Side-chain substitutions in a minibinder against a dinitrogenase iron-molybdenum cofactor biosynthesis domain

The surface covered by this binder was a patch of largely hydrophobic strand residues, bordered by loops, helices and several charged side chains. It belonged to a dinitrogenase iron-molybdenum cofactor biosynthesis domain-containing protein from Desulfurobacteriaceae, and the binder was a helical minibinder of 86 residues. All structures and outcomes described here were computed, not measured.

Target sequence: MRIAVPVNEDNGLDSTICEHFGHAPYFAIIDVEGESINLSIFPNPAVEHAAGQIPRMLAEKGVNMIIASRMGEKAKLFFKQFGIEAVTGASGTLKDIISRITA

Starting binder sequence: DEEEDFSEELWRELLRFIRIYMAFNFDRRARRRIRRYRSRMSNRELFRYLRRRYRDDPDLMEAIRSFMRRLRRRMEEEEEERRRRQ

The two are predicted to dock like this:
Amino acid sequence: MRIAVPVNEDNGLDSTICEHFGHAPYFAIIDVEGESINLSIFPNPAVEHAAGQIPRMLAEKGVNMIIASRMGEKAKLFFKQFGIEAVTGASGTLKDIISRITA
Amino acid sequence: DEEEDFSEELWRELLRFIRIYMAFNFDRRARRRIRRYRSRMSNRELFRYLRRRYRDDPDLMEAIRSFMRRLRRRMEEEEEERRRRQ
């Protein structure tokens, strides 16, 4: 399973979730395979274009899920169109998020 | 139901998705209950419990249905690819 998280920094586990995925400077990719967790972070390549740019980019990277703080209903529908399930209600750092995923 | 054709791997994926969804949208008591039941139930049994227990949560039920549609489509695509190779 490959999970995306919009983050404010490229600071490993201390990176904080960005409330606005569309303007997130970075995306974290969390790969979950059995008990293995792998984290990578990359700059958001999206330029302010149509709302589908971020969902398409993440789908091309093989993302199955996005974990976000909040998300509007239109954005959730765009992610679904690209085969990405949106999970909202997250806050804190990537460490907090990964701790919740593995609990 | 239609999910009974799922492999063990697909059931595991579905339950992983549900657990992650609940980790951010449900309280600690609900999460602890799920963890306890995981040790005593198969993934299929746990899915049936969760669907019954939370049947009145429309956001959870829709998230589950959406994810299951994707798992079913992936299964069908794998079967189609297998047929082409023969």
């Amino acid at each position: 399973m490959r999970i995306a998280v919009p983050v404010n920094e490229d600071n490993g586990l201390d990176s904080t979730i960005c409330e606005h995925f569309g303007h997130a400077p970075y995306f974290a990719i969390i790969d979950v395979e059995g008990e293995s967790i792998n984290l990578s972070i990359f700059p958001n390549p999206a330029v302010e274009h149509a709302a589908g740019q971020i969902p398409r980019m993440l789908a091309e990277k093989g993302v199955n899920m996005i974990i976000a703080s909040r998300m509007g209903e239109k954005a959730k529908l765009f992610f679904k169109q690209f085969g990405i399930e949106a999970v909202t209600g997250a806050s804190g750092t990537l460490k907090d998020i990964i701790s919740r995923i593995t609990a | 139901d239609e999910e009974e054709d799922f492999s063990e791997e697909l059931w595991r994926e579905l339950l992983r998705f549900i657990r992650i969804y609940m980790a951010f949208n449900f309280d600690r008591r609900a999460r602890r209950r799920i963890r306890r039941y995981r040790s005593r139930m198969s993934n299929r049994e746990l899915f049936r419990y969760l669907r019954r227990r939370y049947r009145d949560d429309p956001d959870l039920m829709e998230a589950i249905r959406s994810f299951m549609r994707r798992l079913r489509r992936r299964m069908e695509e794998e079967e189609e690819e297998r047929r082409r190779r023969q």

In the starting model, binder helix 1 lay across the target's M1, V32, M65, I67 and V87 and reached its helical residues I97, R100 and I101. Binder helix 4 met the target around K80 and E85. Each substitution was made in the working design, meaning the best design so far, which at first was the starting binder.

1. F24L shortened a side chain on binder helix 1 whose ring rested against the target's I67, V87, A90, I97 and R100. The design was predicted to bind worse and was set aside. It could not be placed reliably on the target, so the new contacts were unknown. Leucine is also hydrophobic, but probably could not cover this broad patch as the ring did.

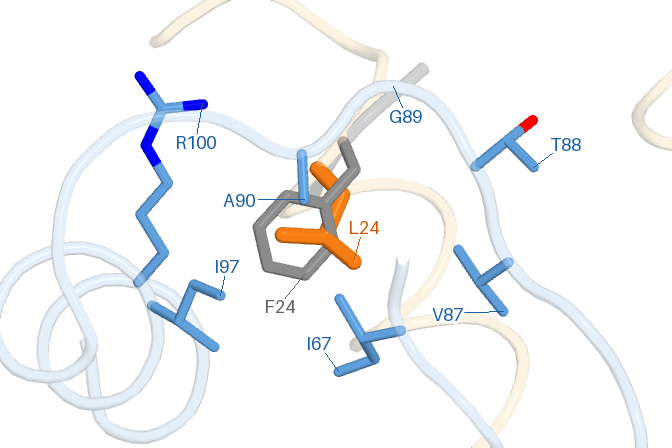
Binder substitution F24L, with the old side chain in gray, the new one in orange and target residues, including I67, V87, A90, I97 and R100, in blue. Dashes in these pictures mark polar contacts in a single prediction; the text follows the consensus of the predictions, so the two can differ.

2. I20M replaced a branched residue of binder helix 1 that sat against the target's M65 and I101. This design scored below the working design and was dropped. No dependable arrangement of the complex emerged. Methionine is longer and more flexible than isoleucine, and may have fitted less snugly between these nonpolar side chains.

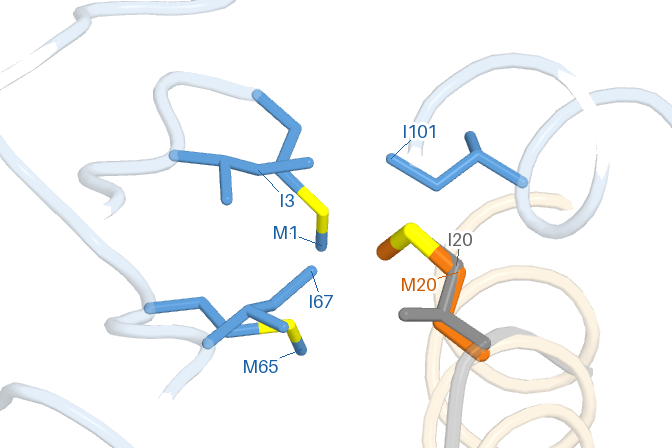
Binder substitution I20M among target residues M1, M3-adjacent I3, M65, I67 and I101.

3. A63K put a long, positive side chain on binder helix 4, where alanine only grazed the target's E85. Predicted binding was about the same, and alanine stayed. The lysine formed a salt bridge with target E85 and a hydrogen bond to the backbone of target A86. These bonds may only have repaid the cost of ordering a flexible side chain and taking water from its charge.

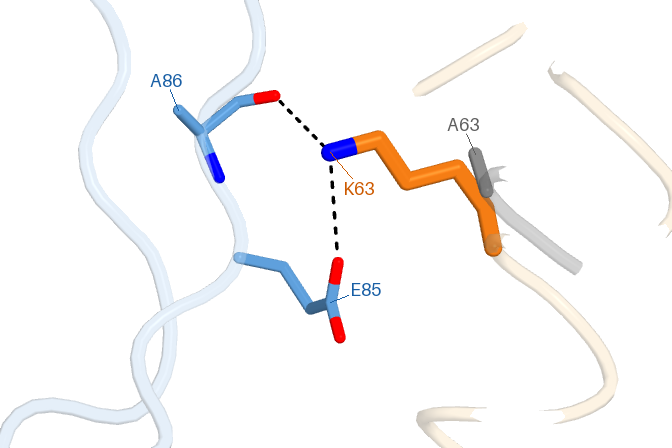
Binder substitution A63K beside target residues E85 and A86.

4. F24D exchanged the binder ring lying on the target's I67, V87, A90, I97 and R100 for a short, acidic side chain. It was predicted to destabilize the complex greatly and was discarded. The model gave no trustworthy placement. The loss was probably larger than with leucine because aspartate both removed the hydrophobic surface and brought a charge to a mostly nonpolar site.

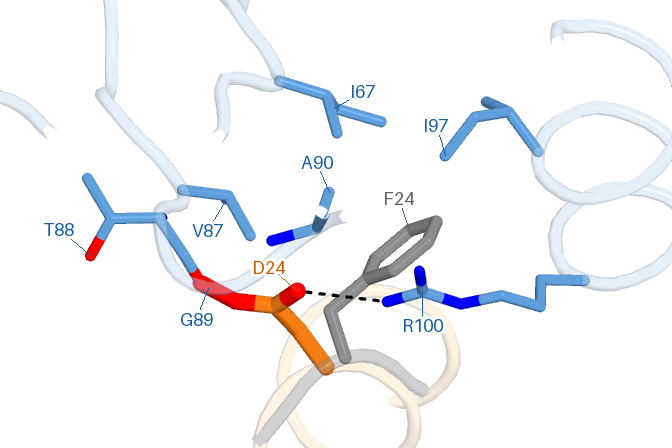
Binder substitution F24D with target residues including I67, V87, A90, I97 and R100.

5. A23R enlarged an alanine on binder helix 1 that lay against the target's R100 and hydrogen-bonded to it through its own backbone. The design scored far below the working design and was not kept. Its position on the target was uncertain. Arginine may have been too bulky for such a close approach, and its charge could also have repelled target R100.

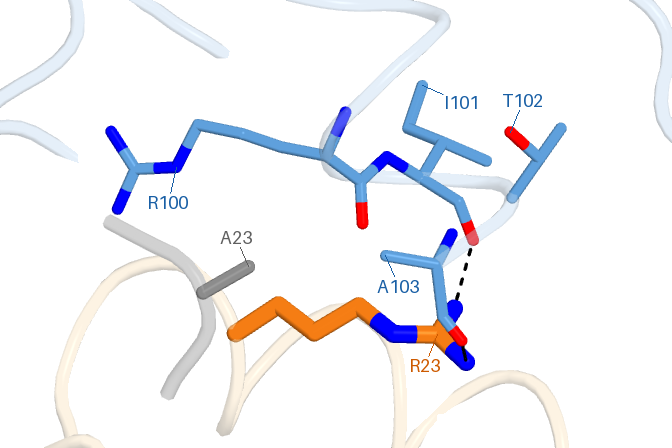
Binder substitution A23R near target residues R100, I101, T102 and A103.

6. F67M swapped a ring on binder helix 4, which touched the target's M1, for a flexible nonpolar chain. The design scored level with the working design, which kept phenylalanine. Methionine made no lasting contact with the target, suggesting that the original contact contributed little at this stage.

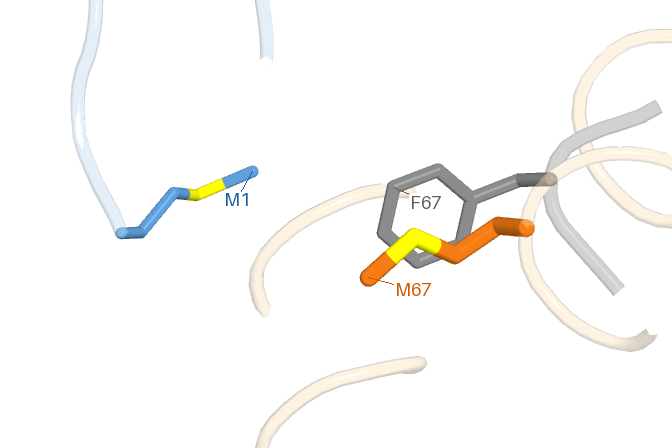
Binder substitution F67M next to target residue M1.

7. E13G removed the side chain from a glutamate on binder helix 1 that only brushed the target's M1. The design was predicted to bind worse, so glutamate remained. No reliable complex was obtained, and so faint an original contact did not explain the loss. Glycine makes a backbone more flexible and may have loosened the helix that carried much of the interface.

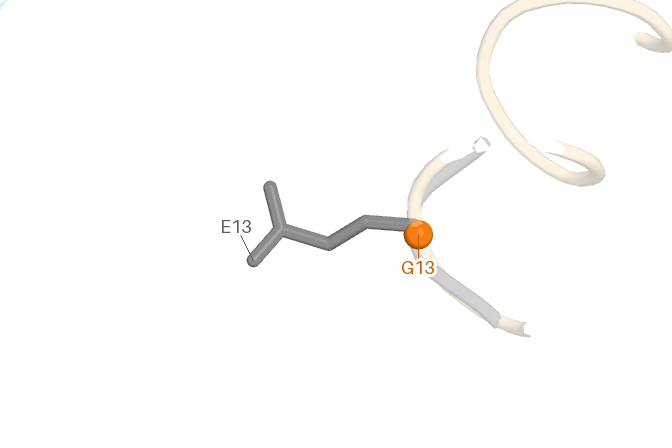
Binder substitution E13G, with no target residue near enough to be drawn.

8. A63V added a branched, nonpolar side chain where the binder's alanine lay just within reach of target E85. Predicted stability was essentially unchanged, and the substitution was not adopted. Valine likewise only skimmed that glutamate, so its extra bulk apparently found little to rest against.

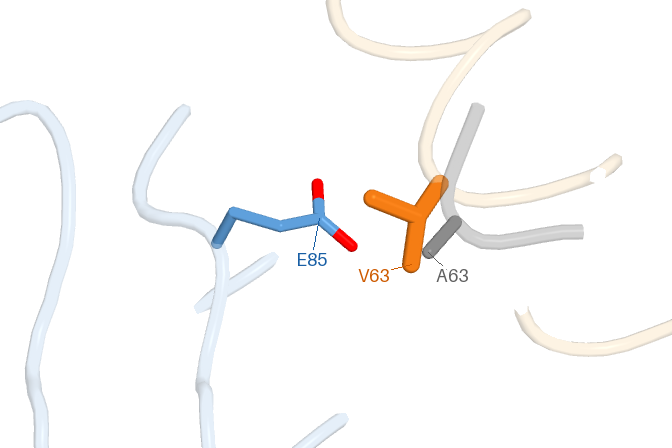
Binder substitution A63V beside target residue E85.

9. R31Q neutralized an arginine on binder helix 2 that stood near the target's similarly charged R100. The design scored about the same, and arginine was retained. Glutamine had no persistent target contact. Any repulsion between the arginines was probably weak, perhaps because water screened it or the side chains could move apart.

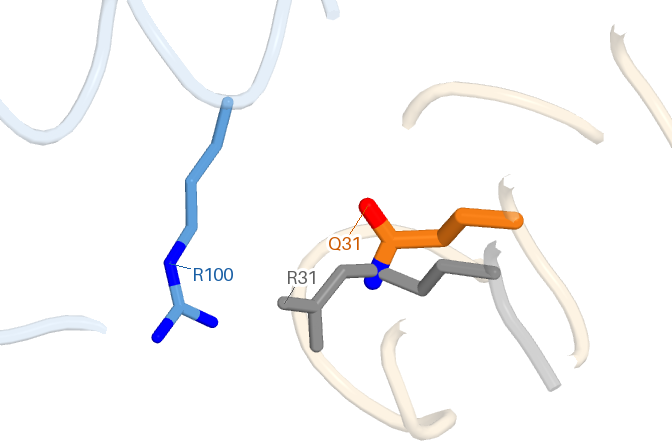
Binder substitution R31Q near target residue R100.

10. S66N lengthened a polar residue on binder helix 4 that hydrogen-bonded to the target's E85. It made no appreciable difference to predicted binding and was not carried forward. Asparagine bonded to the same glutamate, and binder I20 gained a contact with target M1. Either hydrogen-bond donor seemed adequate here.

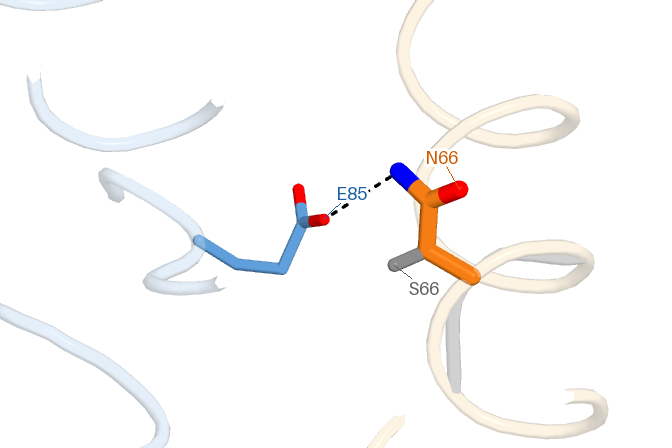
Binder substitution S66N near target residue E85, with the old binder superimposed on the new pose.

11. A23L placed a larger, uncharged side chain at the binder alanine that nestled against target R100 and shared a backbone hydrogen bond with it. This was predicted to destabilize the complex, and alanine stayed. The binder's placement was too uncertain to read contacts from. Together with the arginine result, this suggested that bulk alone was unwelcome here and that positive charge might add to the penalty.

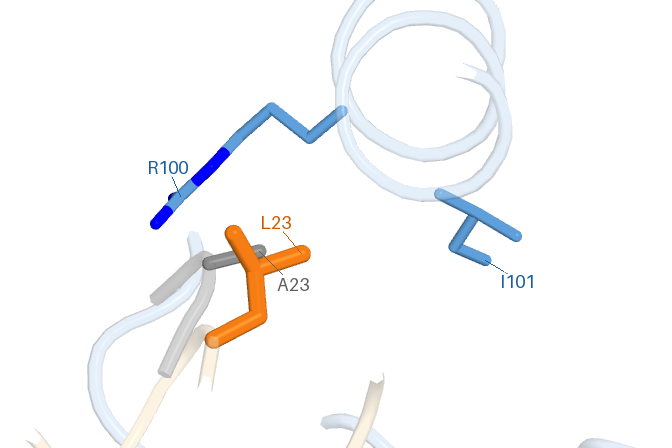
Binder substitution A23L beside target residues R100 and I101.

12. F17L removed a ring on binder helix 1 that lay over the target's M65 and E85. The design scored on a par with the working design, which was left unchanged. Leucine touched target M1 instead. Binder I20 also reached target M1 and binder F67 met target E85, while binder R70 stopped resting on target G83 and binder R69 approached the like-charged target K80. These gains and losses may have cancelled out.

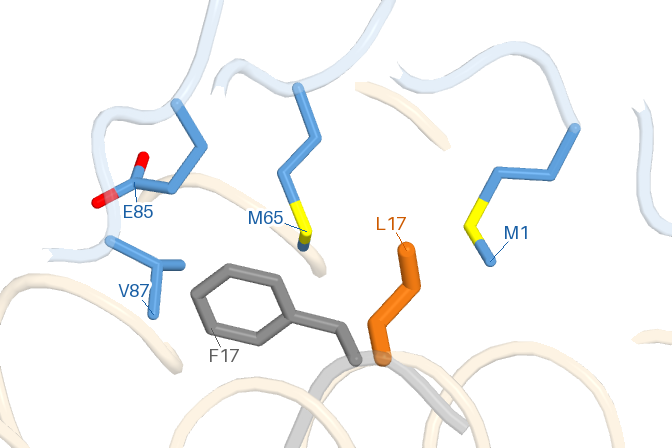
Binder substitution F17L among target residues M1, M65, E85 and V87.

13. F17H put a smaller, more polar ring in place of the same binder phenylalanine over target M65 and E85. Predicted binding again held steady, and phenylalanine was kept. Histidine leaned on target M1, binder I20 gained contacts with target M1 and I3, and binder F67 met target M65. As with leucine, neighboring side chains appeared able to compensate.

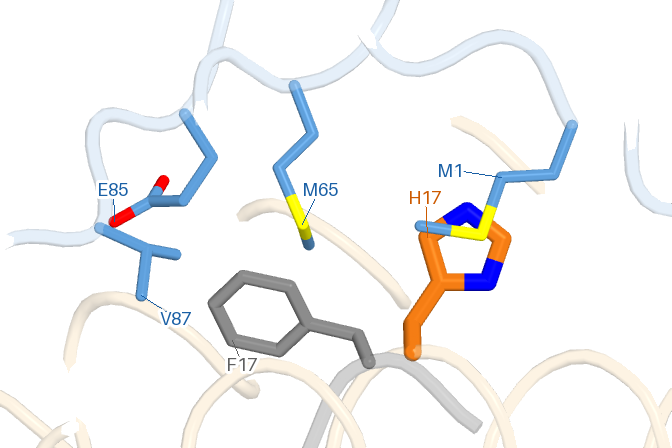
Binder substitution F17H with target residues M1, M65, E85 and V87.

14. R16L replaced an arginine on binder helix 1 that rested on the target's M1 and V32. The design was predicted to bind better and became the working design. Leucine kept the same partners, and binder R19 gained a hydrogen bond to the backbone of target I101. Leucine probably suited these nonpolar neighbors because it offered hydrophobic contact without holding a charge beside them, though the added bond may also have helped.

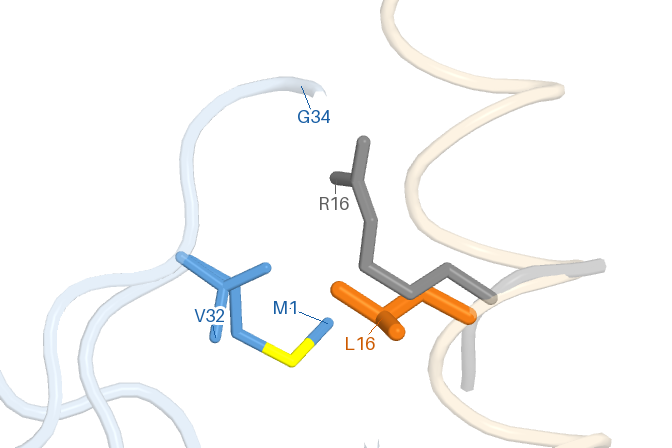
Binder substitution R16L near target residues M1, V32 and G34.

15. F24L was now made in the binder carrying R16L, where the ring touched the target's I67, V87, G89, A90, I97 and R100. It scored below the working design and was dropped. Leucine still met target I67, V87 and A90 but no longer reached G89, I97 or R100. This supported the idea that the ring's breadth let it span the gap from the target's strands to its helix.

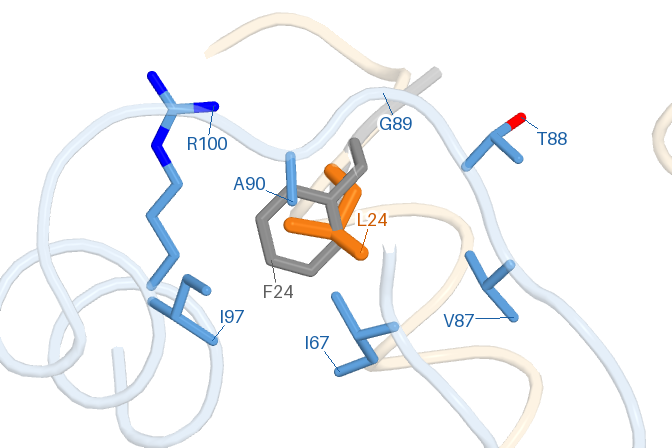
Binder substitution F24L with target residues including I67, V87, G89, A90, I97 and R100.

16. A23G removed the binder methyl group that touched target R100, at a position also linked to that arginine by a backbone hydrogen bond. The design was predicted to bind about equally well, so alanine remained. Glycine lost the side-chain contact but preserved the hydrogen bond. The methyl group therefore seemed dispensable, consistent with a position where small size mattered most.

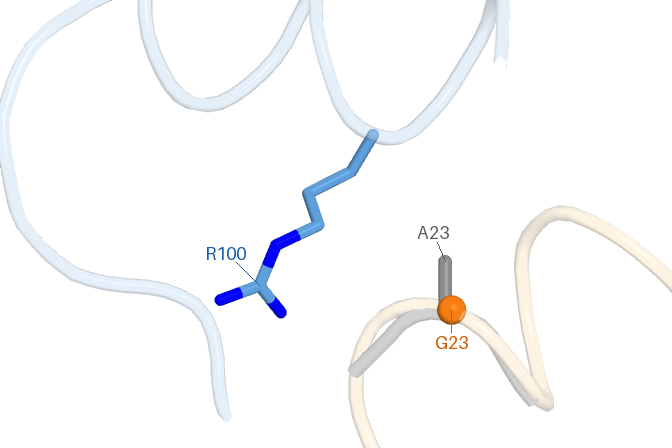
Binder substitution A23G beside target residue R100.

17. R70Y introduced an aromatic ring on binder helix 4, where arginine at this stage lay against the target's G83 and hydrogen-bonded to its backbone. The substitution was predicted to stabilize the complex and joined R16L in the working design. Tyrosine settled against target N64 instead. Binder E13 gained a hydrogen bond to the backbone of target M1, binder I20 touched that methionine, and binder Y21 met target E85. The benefit may have come from a better seating of helix 1 as well as from the ring itself.

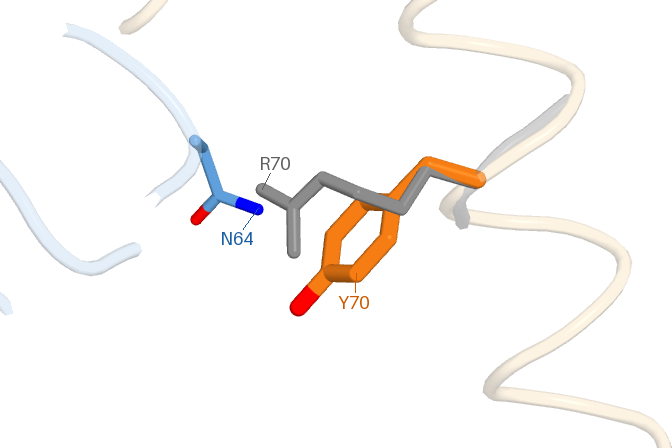
Binder substitution R70Y near target residue N64, with the old binder superimposed on the new pose.

18. A23S added a hydroxyl to the binder alanine whose backbone hydrogen-bonded to target R100. The design scored above the working design and replaced it, carrying R16L and R70Y along. Serine kept the backbone bond and made a side-chain hydrogen bond to the same arginine. It was probably small enough to fit where leucine and arginine had fared poorly, while offering a polar group that alanine and glycine lacked.

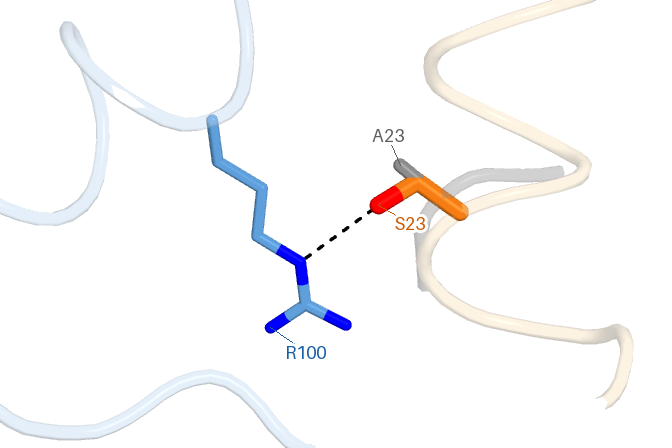
Binder substitution A23S next to target residue R100.

19. N25F placed a large ring on binder helix 1, at an asparagine that had bonded to the backbone of target T88 in the starting model but now only grazed target V87. The design was predicted to bind far worse and was discarded. Phenylalanine did rest on target V87, but binder S23 lost its side-chain hydrogen bond to target R100, and binder R38 lost one to the backbone of target A103. Making room for the ring may have shifted the binder away from the end of the target chain.

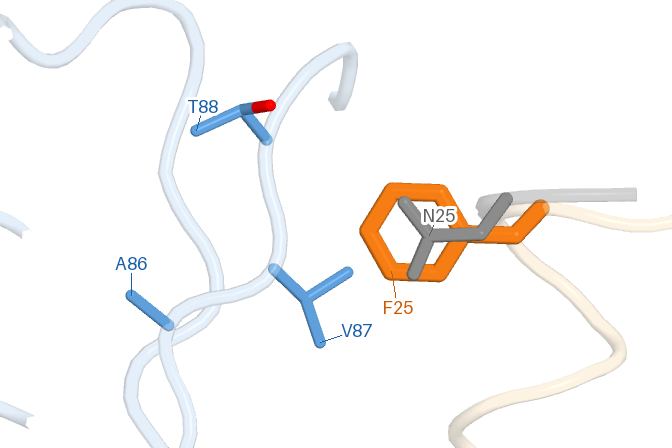
Binder substitution N25F near target residues A86, V87 and T88.

The best design overall was design 18, which combined R16L, R70Y and A23S. It was predicted to bind far better than the starting binder, and its interface was modelled with confidence.

Final binder sequence: DEEEDFSEELWRELLLFIRIYMSFNFDRRARRRIRRYRSRMSNRELFRYLRRRYRDDPDLMEAIRSFMRYLRRRMEEEEEERRRRQ

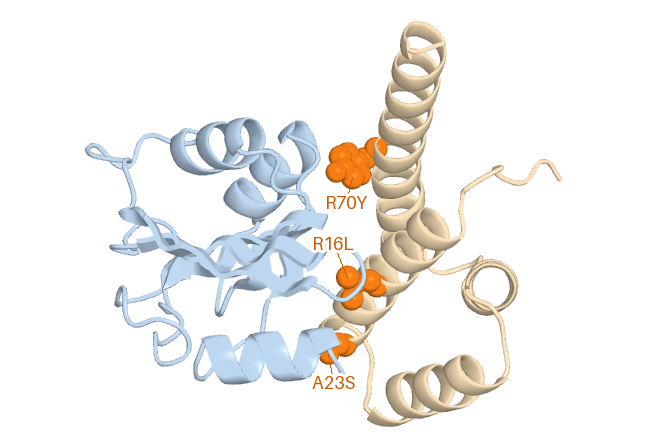
The whole final complex, with the target in pale blue, the binder in pale orange and the side chains changed by R16L, A23S and R70Y as orange spheres.

For this target, the predictions favored a hydrophobic face on binder helix 1: leucine at 16 against target M1 and V32, isoleucine at 20 against target M1, M65 and I101, and a broad phenylalanine ring at 24 across target I67, V87, A90 and R100. Binder position 23 called for a small residue, and the best of those tried was serine, which hydrogen-bonded to target R100. On binder helix 4, tyrosine at 70, beside target N64, was preferred to arginine. Hydrogen bonds to the target's backbone framed this core, from binder E13 to M1, from binder R19 to I101 and A103, and from binder R38 to A103.

Binder positions 17, 31, 63, 66 and 67 tolerated the substitutions tried without a predicted gain, even when a salt bridge was added. In the binder, the predictions disfavored a smaller or acidic side chain at 24, methionine at 20, glycine at 13, a large ring at 25, and bulk at 23, especially arginine facing the target's R100.